The target is a YCII-related domain-containing protein.

Target sequence: MRYVVLIAYKPWDWEHADEATQQEYFEAHRAFEKYVEERGGRIDGAALAGTDLATTVRHGDDGPVVTDGPFVELTEQIGGYYDVELPDLDAAIEAAKLLPRSYTLEIRPTVKIEGYSDA

Starting minibinder sequence: SSSRALRLLIRRAFFIMQMILQGMPKEQRYRIYRAQARVRRTGSLEAARDLLDLAESLRGSSRSARMLYRQAQRFYEEIRAELARLGQ

Folding the sequences together gives this model.
């Protein structure tokens, strides 16, 4: 099953993070990727720019409206995602537990829609 | 040409850099994003060197820029080692 793992976190002052903290994050992402690889899964994903670079488009009663910022202001901001192939939700949960404790992880199965191409 | 291991190395390193980049001005972030895009597209040591040189040029501007430079150094050494393992 293909899962999207949304990565959310509160804004964090990296100016005060030391090398040990940076290494912990690096090792956590490595452990996640290894877990998925060991189960034959594909791994894709991206980090997202901060919400100060977000743009929102809404279709209003008087036509499209374009605003700066995310579509909703949240205490935790979406900062990245993984797109992974894993056997089931239990495997996806175990993989997500390996990511840094500062992250909130939302796991969603993807749905194949007839007539759409993944190419 | 990229391998699966090389693509995962790049992705992992750039996740960490994004955490640091949030502490930097927009103009600096856009410059780094363009350099990172070249690394993703090419998988080349030359692109990784260009990213490192850019990070070095920015390192005096803030603590976040210094931290980014240290991560770019680590990434450069890791990608160099991986490309050598692949015979490239």
């Amino acid at each position: 099953m293909r899962y999207v793992v949304l990565i959310a976190y509160k804004p964090w002052d990296w100016e005060h993070a030391d090398e040990a903290t940076q290494q912990e994050y690096f090792e956590a992402h490595r452990a996640f990727e290894k877990y998925v690889e060991e189960r034959g899964g594909r791994i894709d994903g991206a980090a997202l720019a901060g919400t100060d670079l977000a743009t929102t488009v809404r279709h209003g009663d008087d036509g499209p409206v374009v605003t700066d910022g995310p579509f909703v202001e949240l205490t935790e901001q979406i900062g990245g995602y993984y797109d992974v192939e894993l056997p089931d939700l239990d495997a996806a949960i175990e993989a997500a537990k390996l990511l840094p404790r500062s992250y909130t992880l939302e796991i969603r199965p993807t749905v194949k829609i007839e007539g759409y191409s993944d190419a | 040409s990229s391998s699966r291991a090389l693509r995962l190395l790049i992705r992992r390193a750039f996740f960490i850099m994004q955490m640091i980049l949030q502490g930097m001005p927009k103009e600096q972030r856009y410059r780094i994003y363009r350099a990172q895009a070249r690394v993703r597209r090419t998988g080349s040591l030359e692109a990784a060197r260009d990213l490192l040189d850019l990070a070095e040029s920015l390192r005096g501007s803030s603590r976040s820029a210094r931290m980014l430079y240290r991560q770019a150094q680590r990434f450069y050494e890791e990608i160099r080692a991986e490309l050598a393992r692949l015979g490239q």

All structures and changes in binding described here were predicted by computation, not measured.

## Mutant 1: Q18L

Q18L replaced a glutamine on binder helix 1 that touched target A47 and L48 and hydrogen-bonded to the L48 backbone. Given this mutation, the mutant was expected to bind less well than the starting design, which remained the template (the best design so far). Leucine could not be placed with confidence, so losing the hydrogen bond was only a tentative explanation.

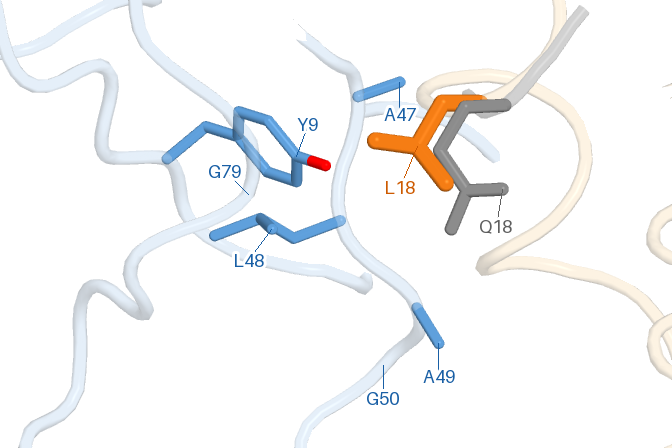
Q18L near target A47 and L48, with the old side chain gray, the new one orange and target residues blue. Each close-up shows one of several predicted models, with close polar atoms joined by dashes; a bond that most other predictions lack is treated as absent in the text.

## Mutant 2: R11L

R11L removed a helix 1 arginine that lay against target D44, G45 and Y82, with a salt bridge to D44 and a hydrogen bond to the G45 backbone. The binding prediction was a large gain. Leucine gave up both polar bonds and settled against target G45, A46 and Y82, suggesting that this patch preferred a medium-sized hydrophobic group to a charge. R11L entered the template.

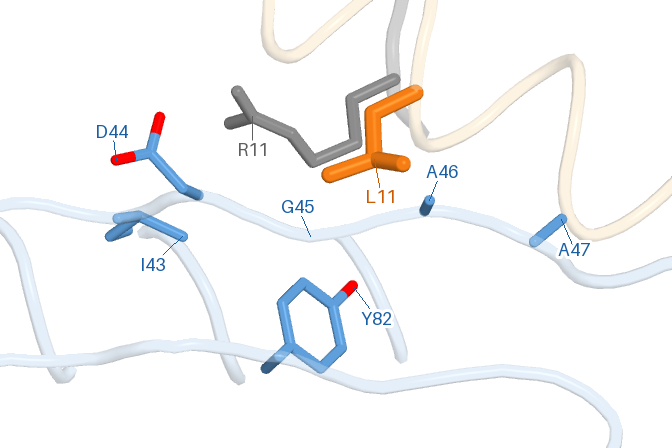
R11L beside target D44, G45, A46 and Y82.

## Mutant 3: F15W and R74H

F15W enlarged a helix 1 ring seated among target I7, H29, A46, A47, G80 and Y82. R74H replaced a helix 4 arginine that hydrogen-bonded to target Q23, touched F26 and lay near the like-charged R30. With both introduced, predicted affinity fell, and the template was kept. Tryptophan traded target Y82 for G79, while histidine made no lasting contact. Either change could have caused the loss.

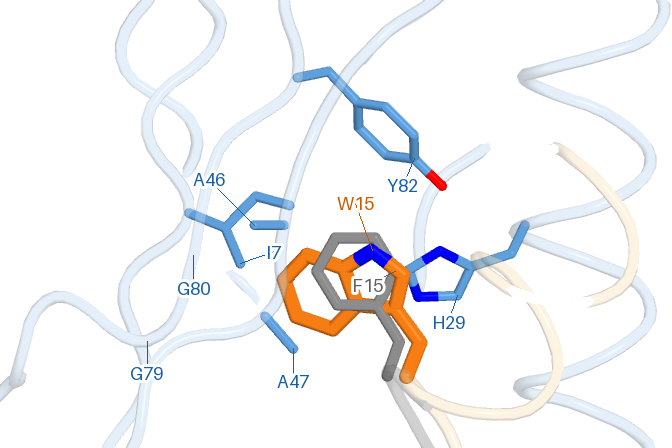
F15W among target I7, H29, G79 and Y82.

## Mutant 4: M19L and M67Q

M19L changed a helix 1 methionine surrounded by target Y9, W12, W14, Y25 and Y103, and M67Q changed one on helix 4 that touched target W14 and E15. In this binder, the pair boosted predicted binding. Leucine retained target Y9, W14 and Y25, while glutamine hydrogen-bonded to the target backbone at E15 and A17. Leucine's lower flexibility or the new bonds may have helped. Both mutations were carried forward.

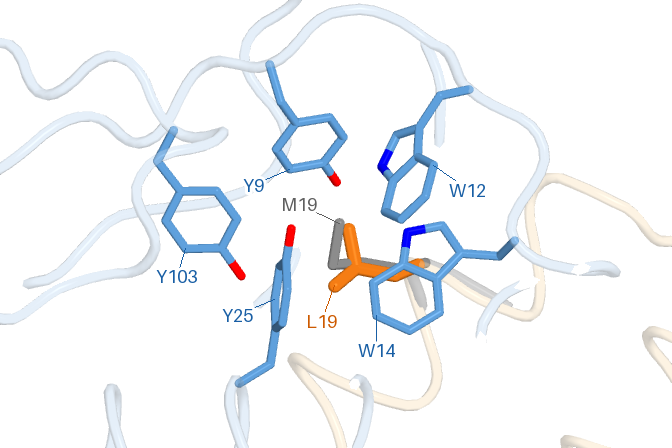
M19L among target Y9, W12, W14, Y25 and Y103.

## Mutant 5: L8S and R63K

L8S shortened a helix 1 leucine resting on target E33 and I43. R63K altered a helix 4 arginine that touched target E15 and hydrogen-bonded to H16. The modelled interaction lost strength against the template, so the pair was dropped. Serine exchanged leucine's packing for a hydrogen bond to target E37, and lysine found no steady partner. This mutant could not separate the two effects.

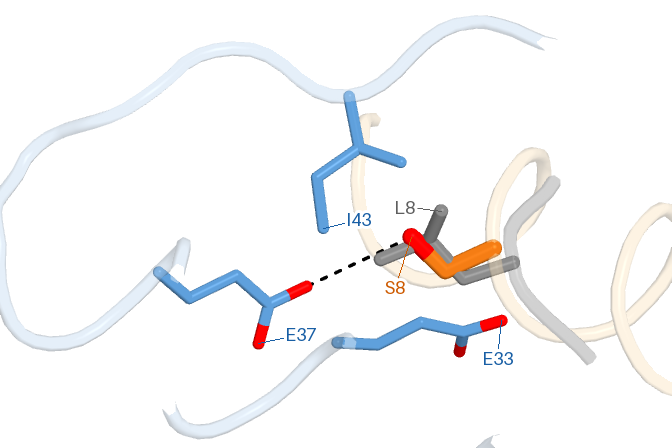
L8S near target E33, E37 and I43.

## Mutant 6: L8S

L8S alone removed the same leucine from target E33 and I43. This mutant was expected to fall short of the template in binding and was not kept. Serine again bonded to target E37. Binder Q22 gained a hydrogen bond to target Y9, while binder R7 lost one to the target I43 backbone. The new polar contacts apparently could not replace leucine's hydrophobic packing.

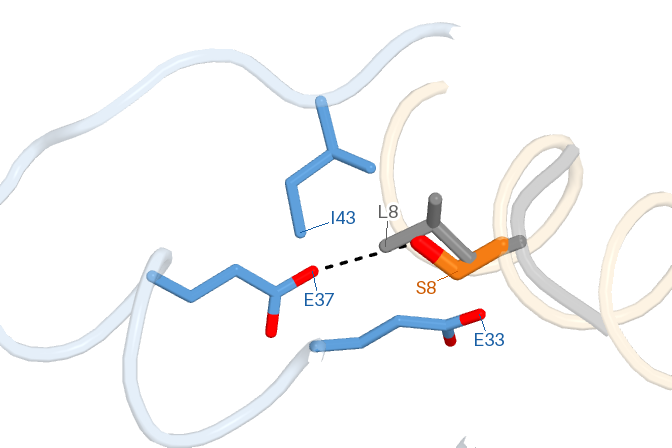
L8S with target E33, E37 and I43.

## Mutant 7: I79V

I79V trimmed a helix 4 residue that had no persistent contact with the target. The binding prediction was essentially no change, and the template stood. Valine also stayed clear of the target, which probably explained the lack of effect.

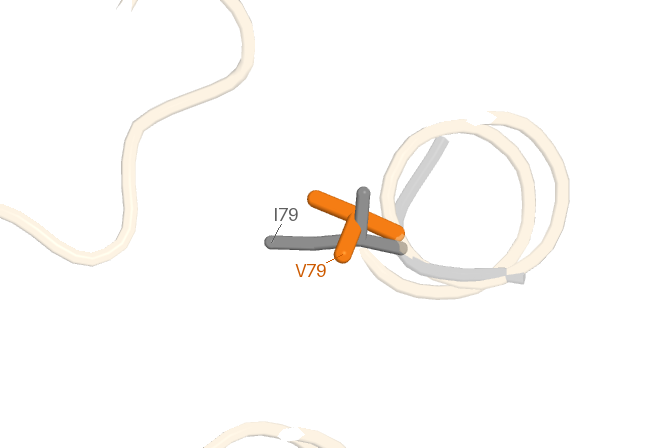
I79V, with no target residue near enough to show.

## Mutant 8: L11W

L11W put a large ring where the binder's leucine met target G45, A46 and Y82. With it introduced, predicted affinity fell sharply. Tryptophan kept those neighbours, reached target H29 and hydrogen-bonded to the G45 backbone. However, binder F15 exchanged target A46 and Y82 for Y9, G79 and Y103, suggesting that the added bulk had displaced it. Leucine stayed in the template.

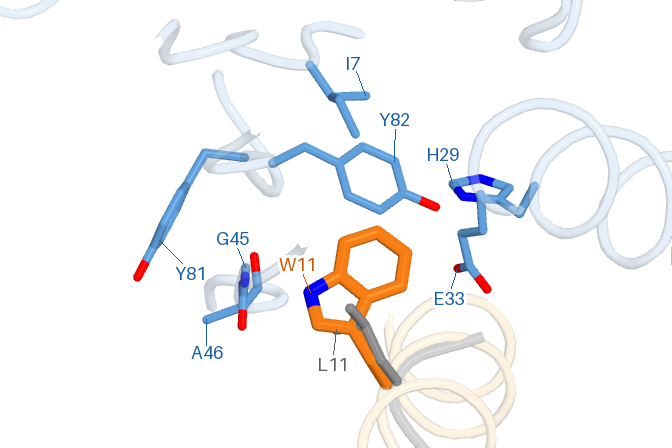
L11W beside target H29, G45, A46 and Y82.

## Mutant 9: R12T

R12T replaced a helix 1 arginine that lay along target F26, H29 and R30 and formed a salt bridge with E33. The mutation did not appreciably alter predicted binding and was not adopted. Threonine touched target F26 and R30 and hydrogen-bonded to E33. Relief from repulsion by the positive R30 may have offset the lost salt bridge.

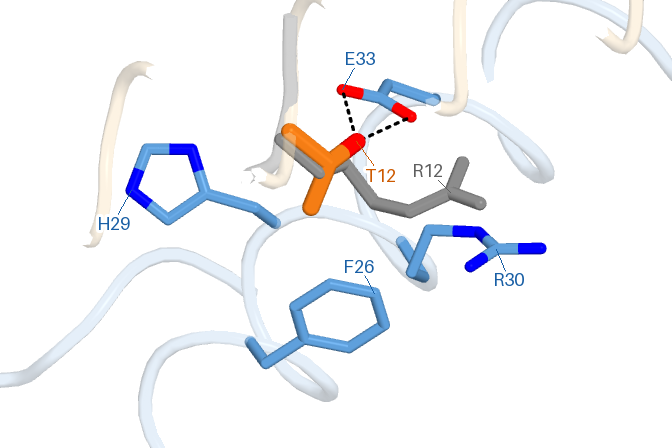
R12T facing target F26, H29, R30 and E33.

## Mutant 10: L11H and Q18M

L11H changed the leucine on target G45, A46 and Y82, while Q18M changed the glutamine bonded to the target L48 backbone. The computed interaction was far weaker than the template's, and neither mutation was kept. Histidine retained leucine's neighbours and hydrogen-bonded to the target A46 backbone, while binder F15 lost contact with A46. Methionine touched target A47 and A49 without the L48 bond. A polar ring at position 11, the missing bond, or both could have been responsible.

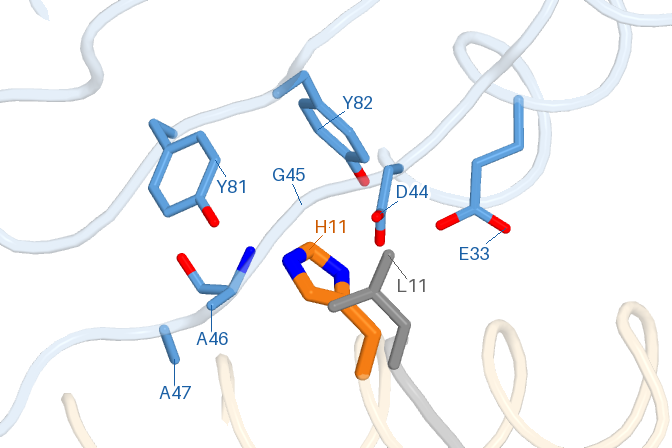
L11H near target G45, A46 and Y82.

## Mutant 11: R63K and Q71F

On helix 4, R63K replaced the arginine contacting target E15 and H16, and Q71F replaced a glutamine hydrogen-bonded to target Q22. Given both, the mutant was expected to surpass the template in binding. Lysine kept only target E15, phenylalanine lay against target Q22, and binder R74 gained a hydrogen bond to that glutamine. Aromatic packing was a plausible contributor, although neither mutation was tested alone. Both entered the template.

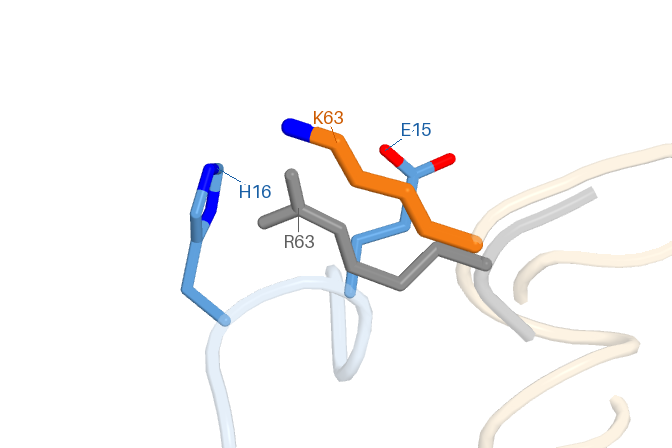
R63K beside target E15 and H16.

## Mutant 12: I16V

I16V shortened a helix 1 isoleucine touching target Q22, Y25 and F26. The prediction was no real change in binding, so the template stood. Valine reached the same residues, and binder L19 picked up target Y103. Isoleucine's extra carbon seemed to contribute little.

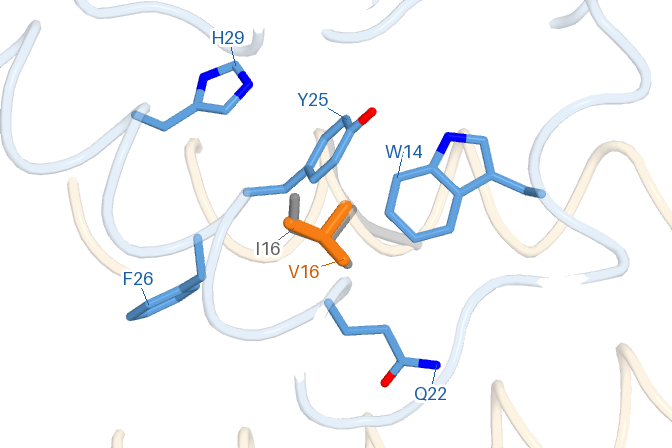
I16V against target Q22, Y25 and F26.

## Mutant 13: F15I

F15I removed the binder ring lodged among target I7, H29, A46, A47, G80 and Y82. With isoleucine introduced, predicted affinity fell. The new side chain no longer reached target A46 or G80, and binder R74 lost its bond to target Q22. Although nearby binder residues gained contacts, a smaller, branched group probably filled this pocket less well. The template kept F15.

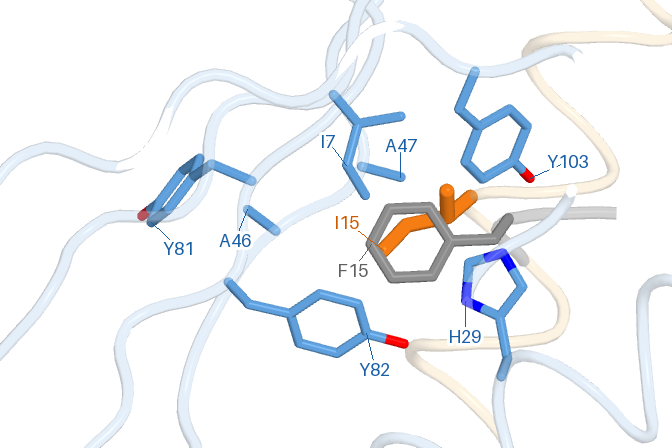
F15I among target I7, H29, A46, A47 and Y82.

## Mutant 14: R12A

R12A cut back the arginine that paired with target E33 and touched F26, H29 and R30. In this binder, the mutation boosted predicted binding and was carried forward. Alanine still met target F26 and R30, while binder L8, L9 and I20 gained contacts with target E37, R30 and W14, respectively. Threonine had also removed the positive charge without a net benefit, so alanine's small size or its preference for helices probably mattered too.

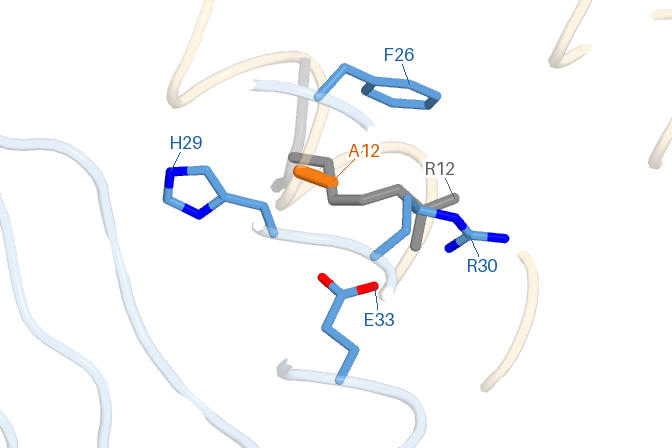
R12A facing target F26, R30 and E33.

## Mutant 15: A12H and Y33V

A12H enlarged the alanine beside target F26 and R30, and Y33V shrank a helix 2 tyrosine resting on target A49. The modelled interaction lost much strength against the template, and both were discarded. Histidine touched target F26 and H29 and hydrogen-bonded to E33, while valine only grazed target A49 and L53. Binder R40 gained a salt bridge to target D44, but binder L9 left target R30 and binder Q18 lost its backbone bond. Crowding at position 12 or poorer packing at 33 may have shifted the binder.

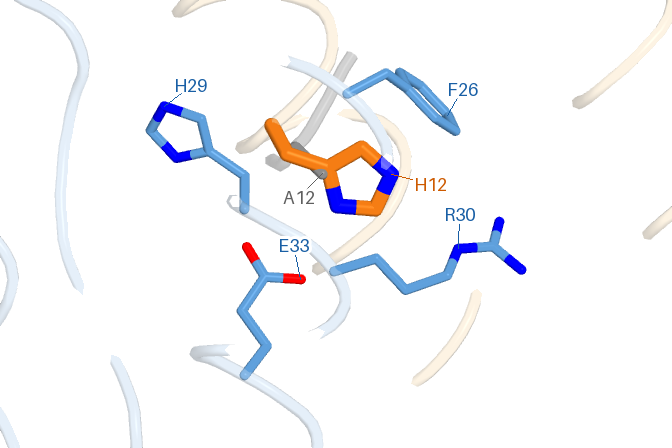
A12H near target F26, H29, R30 and E33.

## Mutant 16: L19V and R74I

L19V shortened the leucine among target Y9, W14 and Y25. R74I replaced the arginine that now touched target E19 and hydrogen-bonded to target Q22. Given these mutations, binding was expected to fall short of the template's, and neither was kept. Valine no longer reached target Y25, and isoleucine retained only target E19. Reduced packing against the aromatic rings and the missing hydrogen bond were both plausible causes.

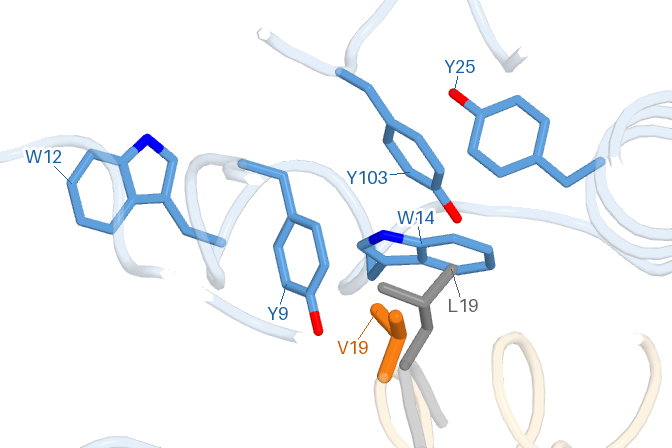
L19V among target Y9, W14 and Y25.

## Mutant 17: L8R and K63P

L8R replaced the leucine lying across target E33, E37 and I43, and K63P replaced a lysine that only brushed target H16. The binding prediction was a loss, leaving the template unchanged. Arginine formed a salt bridge with target E37 but left I43 and approached the positive R30. Proline made no stable contact. Lost hydrophobic packing, charge repulsion or a disturbed helix 4 might each have contributed.

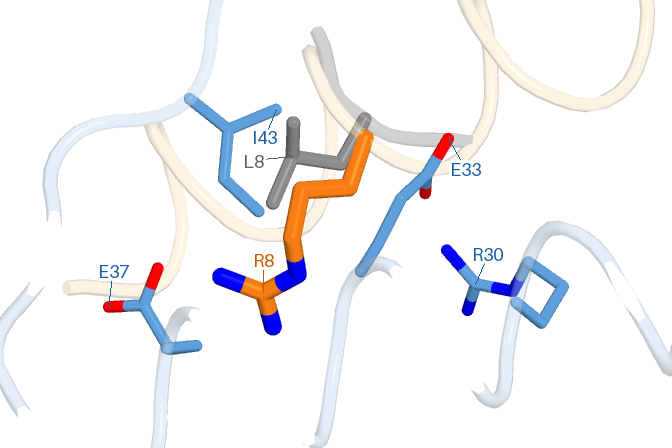
L8R near target R30, E33, E37 and I43.

## Mutant 18: I16V

I16V again trimmed the isoleucine on target Q22, Y25 and F26, now in a template carrying R12A. Predicted affinity held about steady, and the mutation was not adopted. Valine kept the same partners, while binder A12 gained target H29 and binder I20 lost target W14. Either branched side chain appeared sufficient here.

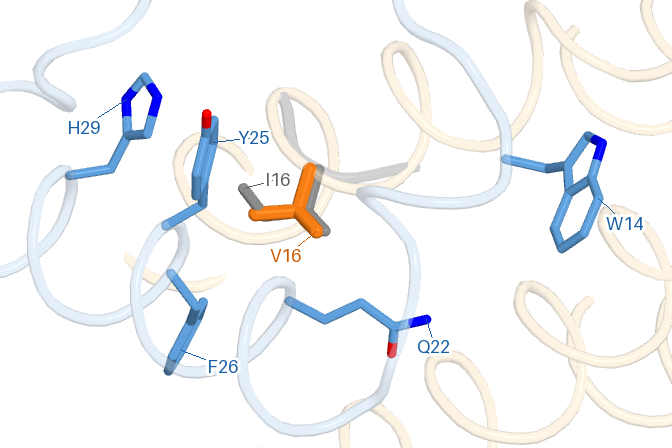
I16V beside target W14, Q22, Y25 and F26.

## What the predictions favored

The best design was mutant 14, which carried R11L, R12A, M19L, R63K, M67Q and Q71F. It had a confidently modelled interface and was predicted to bind far better than the starting design.

Final sequence: SSSRALRLLILAAFFIMQLILQGMPKEQRYRIYRAQARVRRTGSLEAARDLLDLAESLRGSSKSARQLYRFAQRFYEEIRAELARLGQ

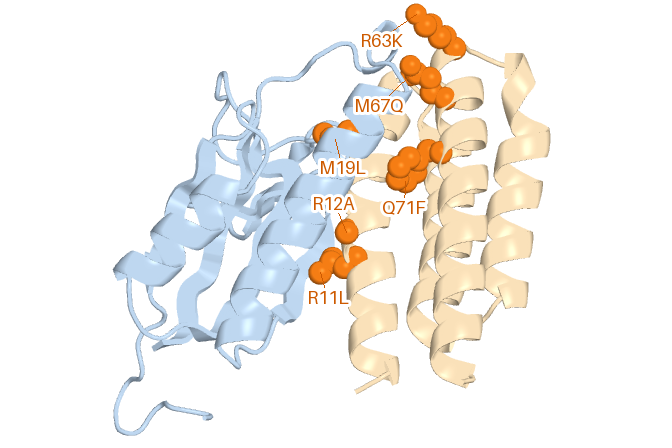
The final complex, with the target pale blue, the binder pale orange and side chains that differ from the start as orange spheres.

Binder helix 1 carried most of the interface. The predictions favored leucine at position 8 against target I43, leucine at 11 against target G45 and Y82, a small alanine at 12 beside target R30, and phenylalanine at 15 in the pocket lined by target I7, H29 and Y82. They also favored glutamine at 18 for its bond to the target L48 backbone, and accepted isoleucine or valine at 16.

Binder L19, among the target's aromatic rings, and K63, Q67 and F71 on helix 4 were supported only by paired mutations, as was keeping R74. In the final model, binder Q67 bonded to the target A17 backbone and binder F71 rested on target F26, while helix 2 contacted target A49, D52 and L53.

The predictions argued against arginine or tryptophan at binder position 11, serine at 8, isoleucine at 15 and leucine at 18. A new hydrogen bond or salt bridge was no guarantee of a predicted gain, especially where it came at the cost of well-fitted hydrophobic packing.